A surface made largely of β-strands poses two chemical problems for a binder. Its nonpolar side chains need a cover that matches their shape, and its exposed backbone needs hydrogen-bond partners to replace the water that binding removes. The target here, a transposase IS110-like N-terminal domain-containing protein from an unclassified Hymenobacter, posed both to a 67-residue minibinder. Nothing was tested at the bench, so all the structures and changes in binding described here are computed predictions.

Target sequence: MRAASPLTPLKYVVGIDIAKDTFVACFGHIDTSQHLSFGKETTFANTLAGFTALLVWTAKQQVVAAPQWFVVEATGVYYEELAYFLADNAQALSVLLPNKVKHFA

Starting binder sequence: MQLLREERSIEDGNEKIIYFLRDDSGREGRLIVILDKNGEVVAYKFENFPDKPKEKRLLPVFLVLLQ

Co-folded model of the target and the binder:
Amino acid sequence: MRAASPLTPLKYVVGIDIAKDTFVACFGHIDTSQHLSFGKETTFANTLAGFTALLVWTAKQQVVAAPQWFVVEATGVYYEELAYFLADNAQALSVLLPNKVKHFA
Amino acid sequence: MQLLREERSIEDGNEKIIYFLRDDSGREGRLIVILDKNGEVVAYKFENFPDKPKEKRLLPVFLVLLQ
């Protein structure tokens, strides 16, 4: 029996939790049925070598080609080198500024 | 996790969006987002999600995927 084709990712996201010496990345997507899926978290060095490894890691996880966005919550300046690297490599990045976003009760 | 539907309204010049979500165990919850006039997120709330520390980490991811 040929299995039904998996639902098609419409876009991917790479969520980044940045710290001084490392960052944690999560790869996820939303598909054509509006189902959100997330994979395991992986830790990378906050260095050029880590940024390069991140790109390789994200490329391996795309099942089909679709738009991809990186997103980071900026709690300091530790995201800036990653941001320059991603821009230099034509990757979309959204920066969420925590001092502009309030969680409400 | 499944997006079930969304509702949008305008409150005091801001846009309020409610995303209705169901996790893999069948638990239903909501993500509420307030956008200012420039479309930037200024407030959020997760309702009926089991892991509060993960809510903070997941917000940026949900904002990308749901918009």

In the starting model, the binder's first strand ran along target residues Ser33 to Leu36. Its fourth strand paired with the target's tail, from Val101 to Ala105, and its helix lay across the target's sheet, over Val13, Phe38 and Val71. Each design was made from, and compared with, the best one so far, called the reference. Initially that was the starting binder.

The first design carried L65T. Leu65, on the binder's helix, had nestled among target Val13, His29, Ile30, Leu36 and Phe38. The predicted effect was strongly negative, and the mutation was dropped. The variant could not be placed on the target with confidence, so its contacts were unknown. Threonine is shorter than leucine, polar and branched at the β-carbon, which probably made it a poor occupant of this mostly nonpolar hollow and a poor fit for a helix.

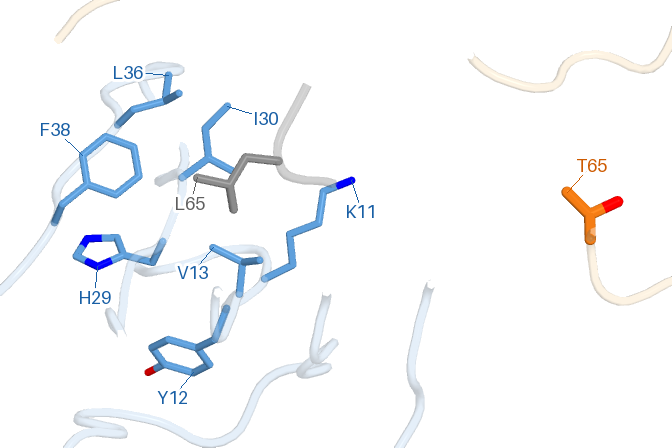
L65T laid onto the reference pose near target Val13, His29, Ile30, Leu36 and Phe38, with the old side chain in gray, the new one in orange and target residues in blue. Here and below, any dashes link polar atoms that lie close in one sampled model; some don't hold up in repeat predictions, and the text doesn't count them.

A43D altered the binder's fourth strand, where Ala43 had rested against target Phe104. Its predicted effect was large and negative. Asp43 only grazed target Lys100, Lys102 and Phe104, while binder Asp24 gained a hydrogen bond to target His35. Despite the nearby lysines, no salt bridge appeared at the mutated site. The carboxylate may have lost some hydration beside the aromatic ring and received little in return.

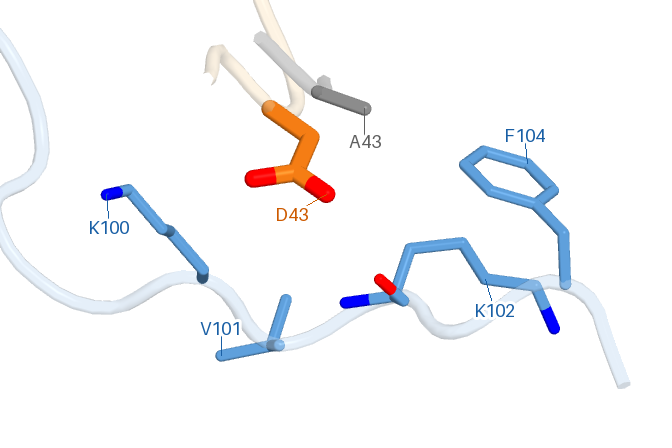
A43D beside target Lys100, Val101, Lys102 and Phe104.

Another design combined A43G with V61M. Binder Ala43 had touched target Phe104, and Val61, in the helix, had touched target Val13 and Phe38. Together they had a positive predicted effect, and this design became the reference. Gly43 made only faint contact with the target's tail, whereas Met61 kept the valine's partners and also reached target Gly15 and Cys26. Glycine in a sheet leaves a dip that a long, flexible side chain can fill, which offers a plausible explanation. Neither mutation was tried alone, however, so the credit could not be divided.

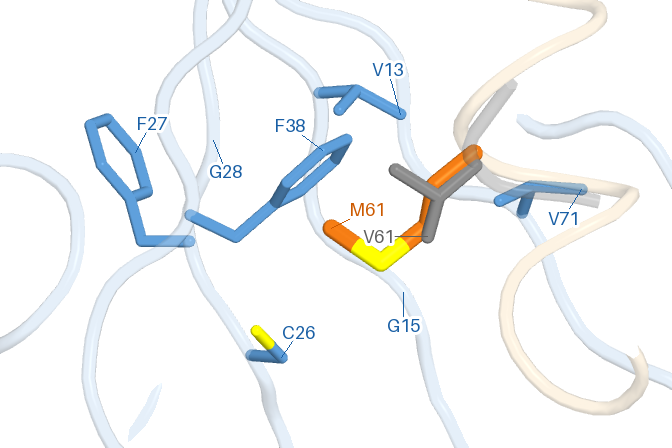
V61M among target Val13, Gly15, Cys26, Phe27, Gly28, Phe38 and Val71.

F49M replaced a phenylalanine in a binder loop that had no lasting contact with the target. The effect on predicted binding was sharply negative. Met49 did not engage the target either, yet the binder moved. Its Val41 lost target Val101, and its Tyr44 lost both the contact with target His103 and the backbone hydrogen bond to Lys102. The ring may have supported the binder's own fold and so held the fourth strand in position.

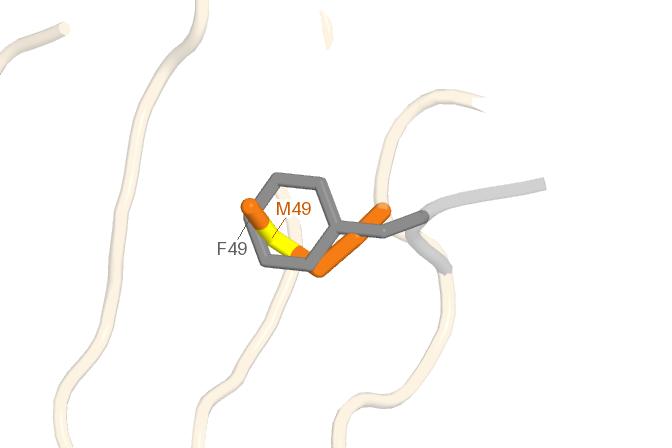
F49M, with no target residue close enough to be drawn.

In the Y44E design, the residue replaced was a fourth-strand tyrosine that lay against target Val101 and His103 and paired its backbone with Lys102 and Phe104. A large negative effect was predicted. Glu44 kept the side-chain contacts but lost the pairing with Phe104. The binder also settled differently, with its Arg57 trading target Glu41 for Glu73 and its Pro60 leaving target Val71. Tyrosine favors β-structure and offers a broad surface, so glutamate probably held the tail less securely.

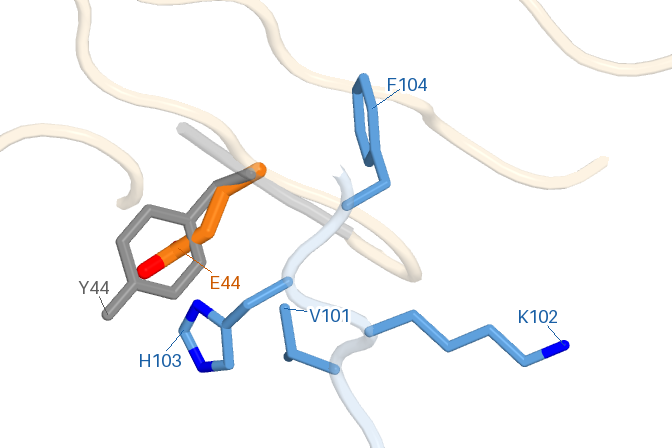
Y44E alongside target Val101, Lys102, His103 and Phe104.

E40W put tryptophan in a binder loop, where Glu40 had made no consistent target contact. This mutation came out negative in the prediction. Trp40 merely brushed target Leu97, and binder Pro60 picked up target Glu73. These contacts did not explain the decline, though a large nonpolar ring left mostly in water would bring little benefit.

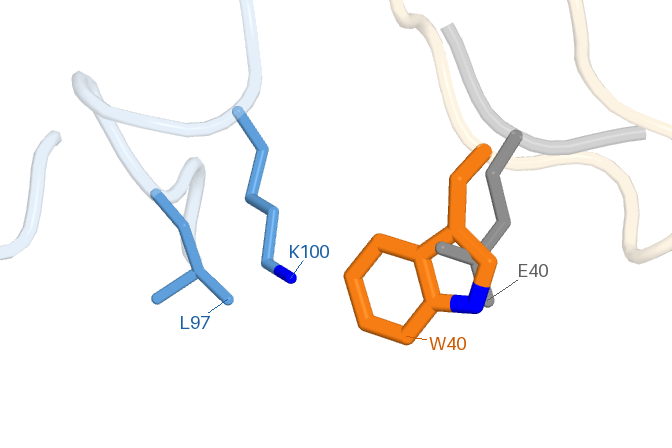
E40W near target Leu97 and Lys100.

G43A and M61E were then made together. Binder Gly43 had been in light contact with the target's tail, and Met61 had covered target Val13, Gly15, Cys26 and Phe38. For the pair, the predicted effect was heavily negative. No reliable binding arrangement emerged. Since the starting binder had formed an interface with Ala43, suspicion fell mainly on Glu61, which would bury a charge against nonpolar residues, although this design did not isolate it.

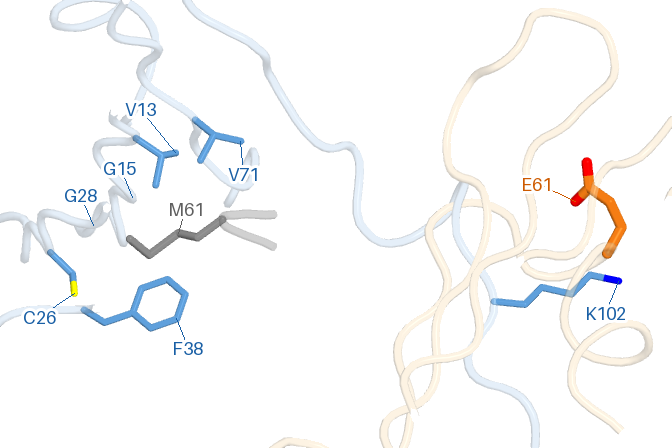
M61E laid onto the reference pose, with target Val13, Gly15, Cys26, Gly28, Phe38, Val71 and Lys102.

P53S changed a proline early in the binder's helix that had no regular partner on the target. The predicted effect was positive, and Ser53 was carried forward in the new reference. The serine also stayed clear of the target, but binder Arg57 now rested against target Glu41. Serine is less constrained than proline and may have let the start of the helix adjust, though the contacts gave little evidence of a cause.

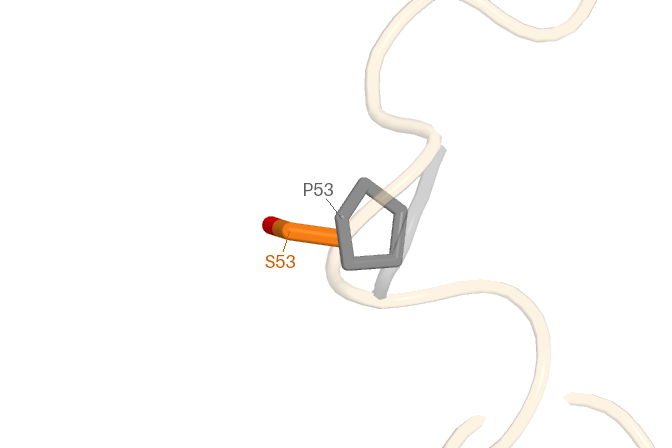
P53S, shown without target residues because none lay close enough.

Further along the helix, F62M replaced a ring that had leaned on target Leu36 and Phe38. The prediction showed a positive effect, so the reference now included Met62. The methionine touched those same residues only lightly. Its neighbor Met61, however, extended to target Phe27, while binder Arg57 lost its recently gained side-chain packing with target Glu41. A slimmer residue may have let the helix settle better against the sheet, even with less contact of its own.

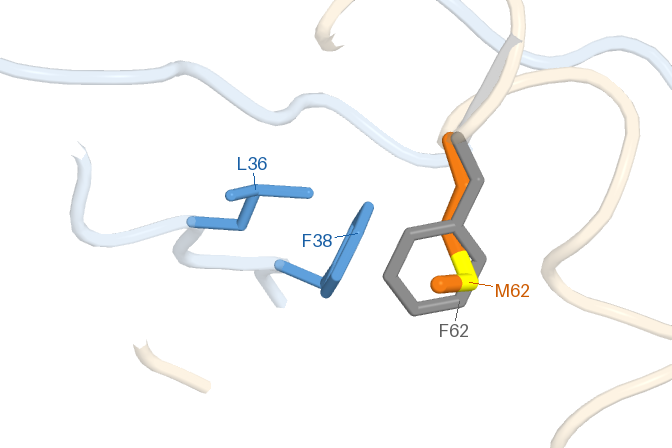
F62M next to target Leu36 and Phe38.

L63I swapped one isomer for another at a helix position where the binder's leucine had only skimmed target Leu96. The predicted effect proved strongly negative. Ile63 met target Leu36 instead, in a rearranged complex where binder Leu58 left target Phe38, Pro60 left Val71, and Arg57 switched from Glu41 to Glu73. Isoleucine branches close to the backbone, and this may have disturbed the helix or its seating on the rest of the binder.

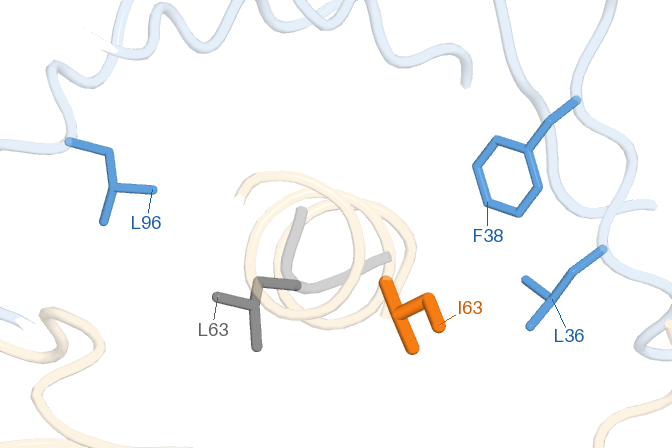
L63I with target Leu36, Phe38 and Leu96.

L65I made the same exchange at binder Leu65, which by then touched target Lys11, Val13, His29, Ile30, Leu36 and Phe38. Here too the model predicted a large negative effect. The binder was displaced, and Ile65 lay against target Val13, Trp69 and Val71, away from the leucine's hollow. Binder Arg57 lost its salt bridge to target Glu41, although Lys56 formed one. Isoleucine is as hydrophobic as leucine but shares threonine's β-branch, so the two results at this position suggested that shape mattered as well as polarity.

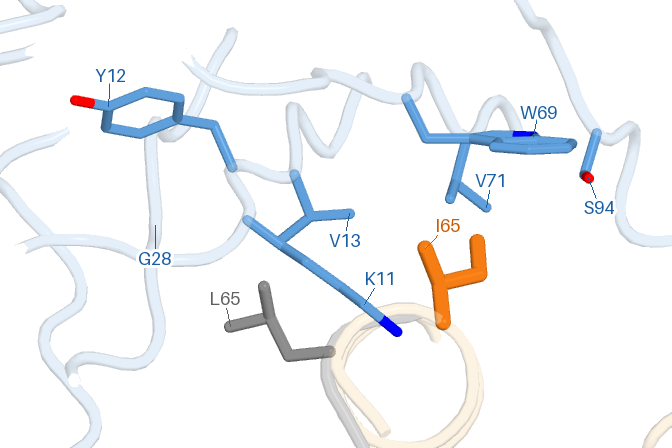
L65I near target Lys11, Val13, Trp69, Val71 and Ser94.

A further design joined M61I to L65I. Binder Met61 had spanned target Val13, Gly15, Cys26, Phe27 and Phe38, with Leu65 in the adjoining hollow by Ile30 and Leu36. The combined predicted effect was markedly negative. In an altered binding position, Ile61 sat on target Val71 and Leu96, and Ile65 again faced Val13, Trp69 and Val71. Because L65I alone had caused a large decline, this showed only that Ile61 did not rescue it.

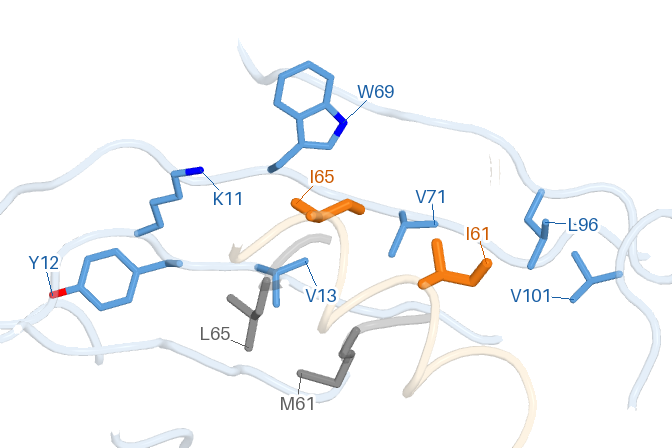
M61I and L65I with target Lys11, Val13, Trp69, Val71, Leu96 and Val101.

M62L revisited the binder methionine that lightly touched target Leu36 and Phe38. The predicted effect was essentially neutral, and the reference kept Met62. Leu62 sat against target Phe38, and binder Lys56 gained a salt bridge to target Glu73, while Pro60 lost Glu73 and Met61 lost Phe27. The position seemed content with either aliphatic side chain. The result also cautioned against attributing the earlier F62M gain to the Phe27 contact alone.

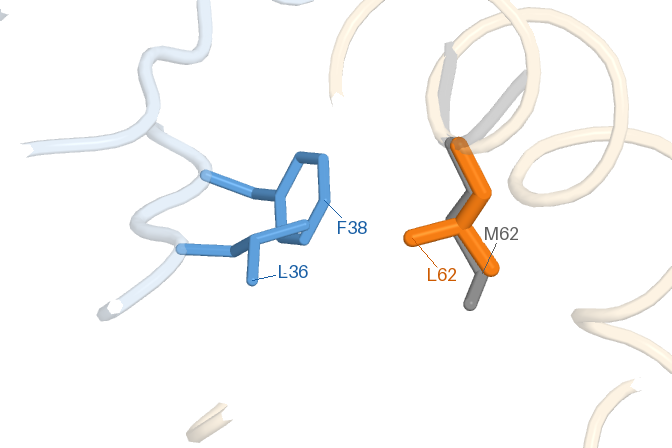
M62L beside target Leu36 and Phe38.

On the binder's first strand, L3S replaced a leucine that met target Gln34 through both its side chain and a backbone hydrogen bond. Its predicted effect was negative. Ser3 preserved the hydrogen bond but not the side-chain contact. Binder Met1 and Gln2 lost hydrogen bonds to target His35 and Gln34, respectively, although Met62 drew closer to target Leu36 and Phe38. The leucine had probably helped to steady the whole short strand.

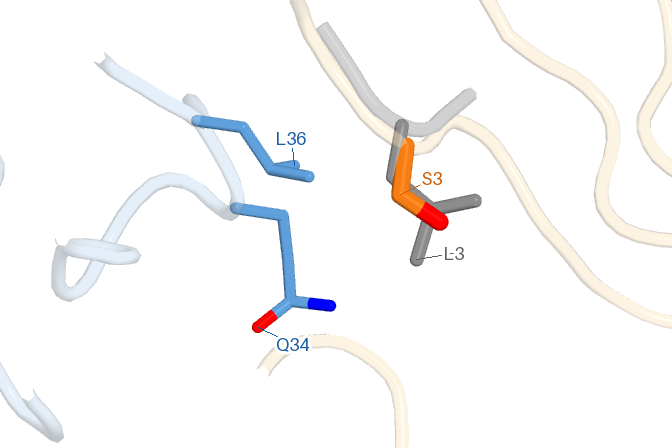
L3S near target Gln34 and Leu36.

V41T introduced a hydroxyl into a binder loop, where Val41 had lain against target Val101. The prediction registered little change, and the valine stayed. Thr41 made only glancing contact with target Lys100 and Val101, while binder Ile32 regained target Phe104. Threonine has nearly the shape of valine, and at the rim of the interface its hydroxyl could probably remain hydrated.

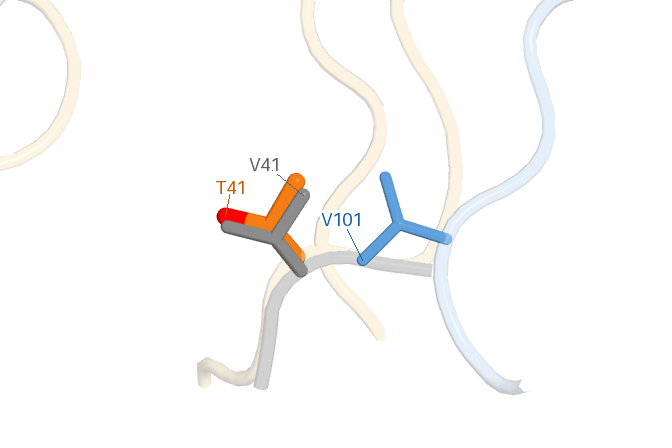
V41T next to target Val101.

L58W and L66R shared a design. In the binder's helix, Leu58 had touched target Phe38, and Leu66 had touched target Leu36. Their joint predicted effect was negative by a wide margin. Trp58 still met Phe38, and Arg66 gave up Leu36 for a hydrogen bond to target Gln34. Binder Leu3 lost its side-chain contact with Gln34, and the backbone hydrogen bond to target Lys11 passed from binder Val64 to Leu65. Crowding by tryptophan or the loss of nonpolar cover on Leu36 could each have been responsible.

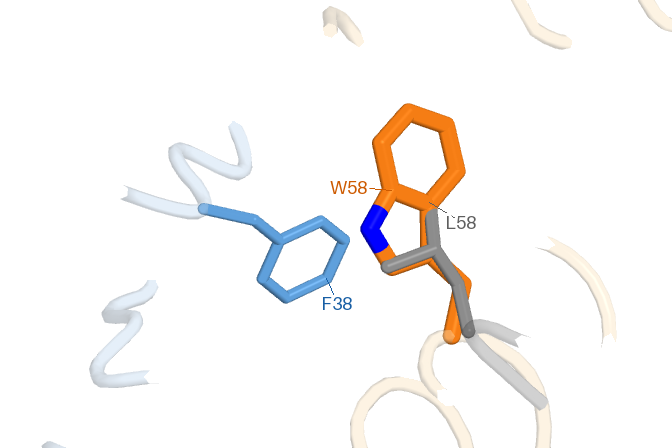
L58W beside target Phe38.

M1R changed the binder's N-terminal residue, which had hydrogen-bonded through its backbone to target His35 and Leu36. The model gave this mutation a negative effect. Arg1 kept only the pairing with Leu36. As with L3S, binder Gln2 lost its hydrogen bond to target Gln34, and Met62 moved closer to target Leu36 and Phe38. The arginine found no salt bridge and may have loosened the end of the strand.

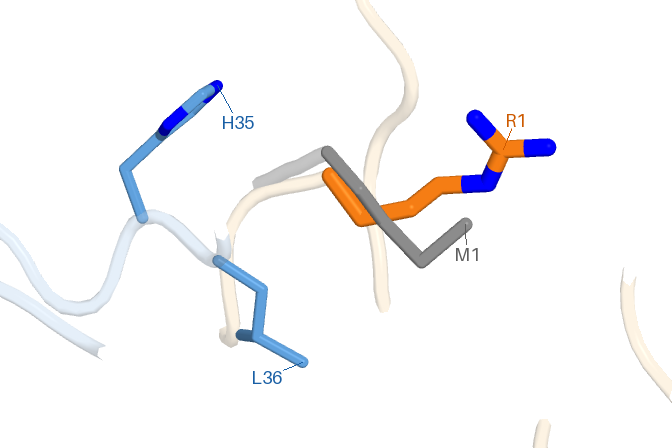
M1R near target His35 and Leu36.

The best design overall was the reference established by F62M, which carried A43G, P53S, V61M and F62M. Its modelled interface was confident, and its predicted binding was far better than that of the starting binder.

Final binder sequence: MQLLREERSIEDGNEKIIYFLRDDSGREGRLIVILDKNGEVVGYKFENFPDKSKEKRLLPMMLVLLQ

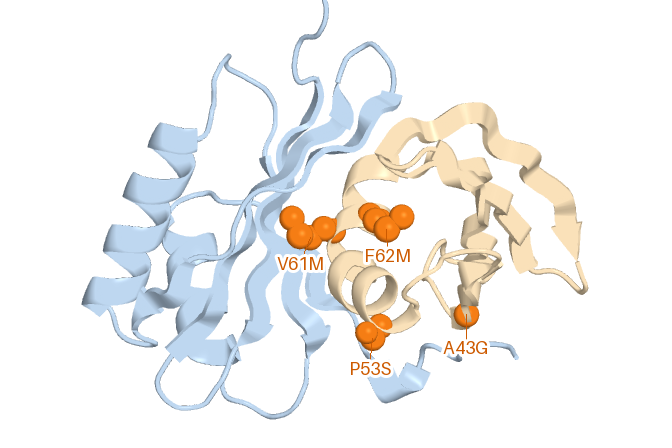
The whole final complex, with the target in pale blue, the binder in pale orange and the side chains that differ from the start as orange spheres.

For this target, the predictions favored a nonpolar helix face on the sheet, flanked by paired strands. On the helix, they favored leucine at binder position 65, in the hollow around target Val13, Ile30, Leu36 and Phe38. The best designs also had a long, uncharged methionine at 61, reaching target Gly15 and Cys26, an advantage seen only together with Gly43. Binder Leu58, Pro60, Val64 and Leu66 completed the cover, and Arg57 formed a salt bridge with target Glu41. Position 62 accepted methionine or leucine, and serine was preferred to proline at 53.

On the strands, the predictions favored keeping binder Met1 and Leu3 along target Gln34 to Leu36, and the aromatic Tyr44 against the target's tail, with Val42 and Lys45 on either side. Binder position 41 tolerated threonine. The changes to avoid were β-branched residues at binder positions 63 and 65, acidic residues at 43, 44 and probably 61, tryptophan at 40, and the combination of Trp58 with Arg66. Replacing binder Phe49 was also disfavored, even though it made no lasting contact with the target.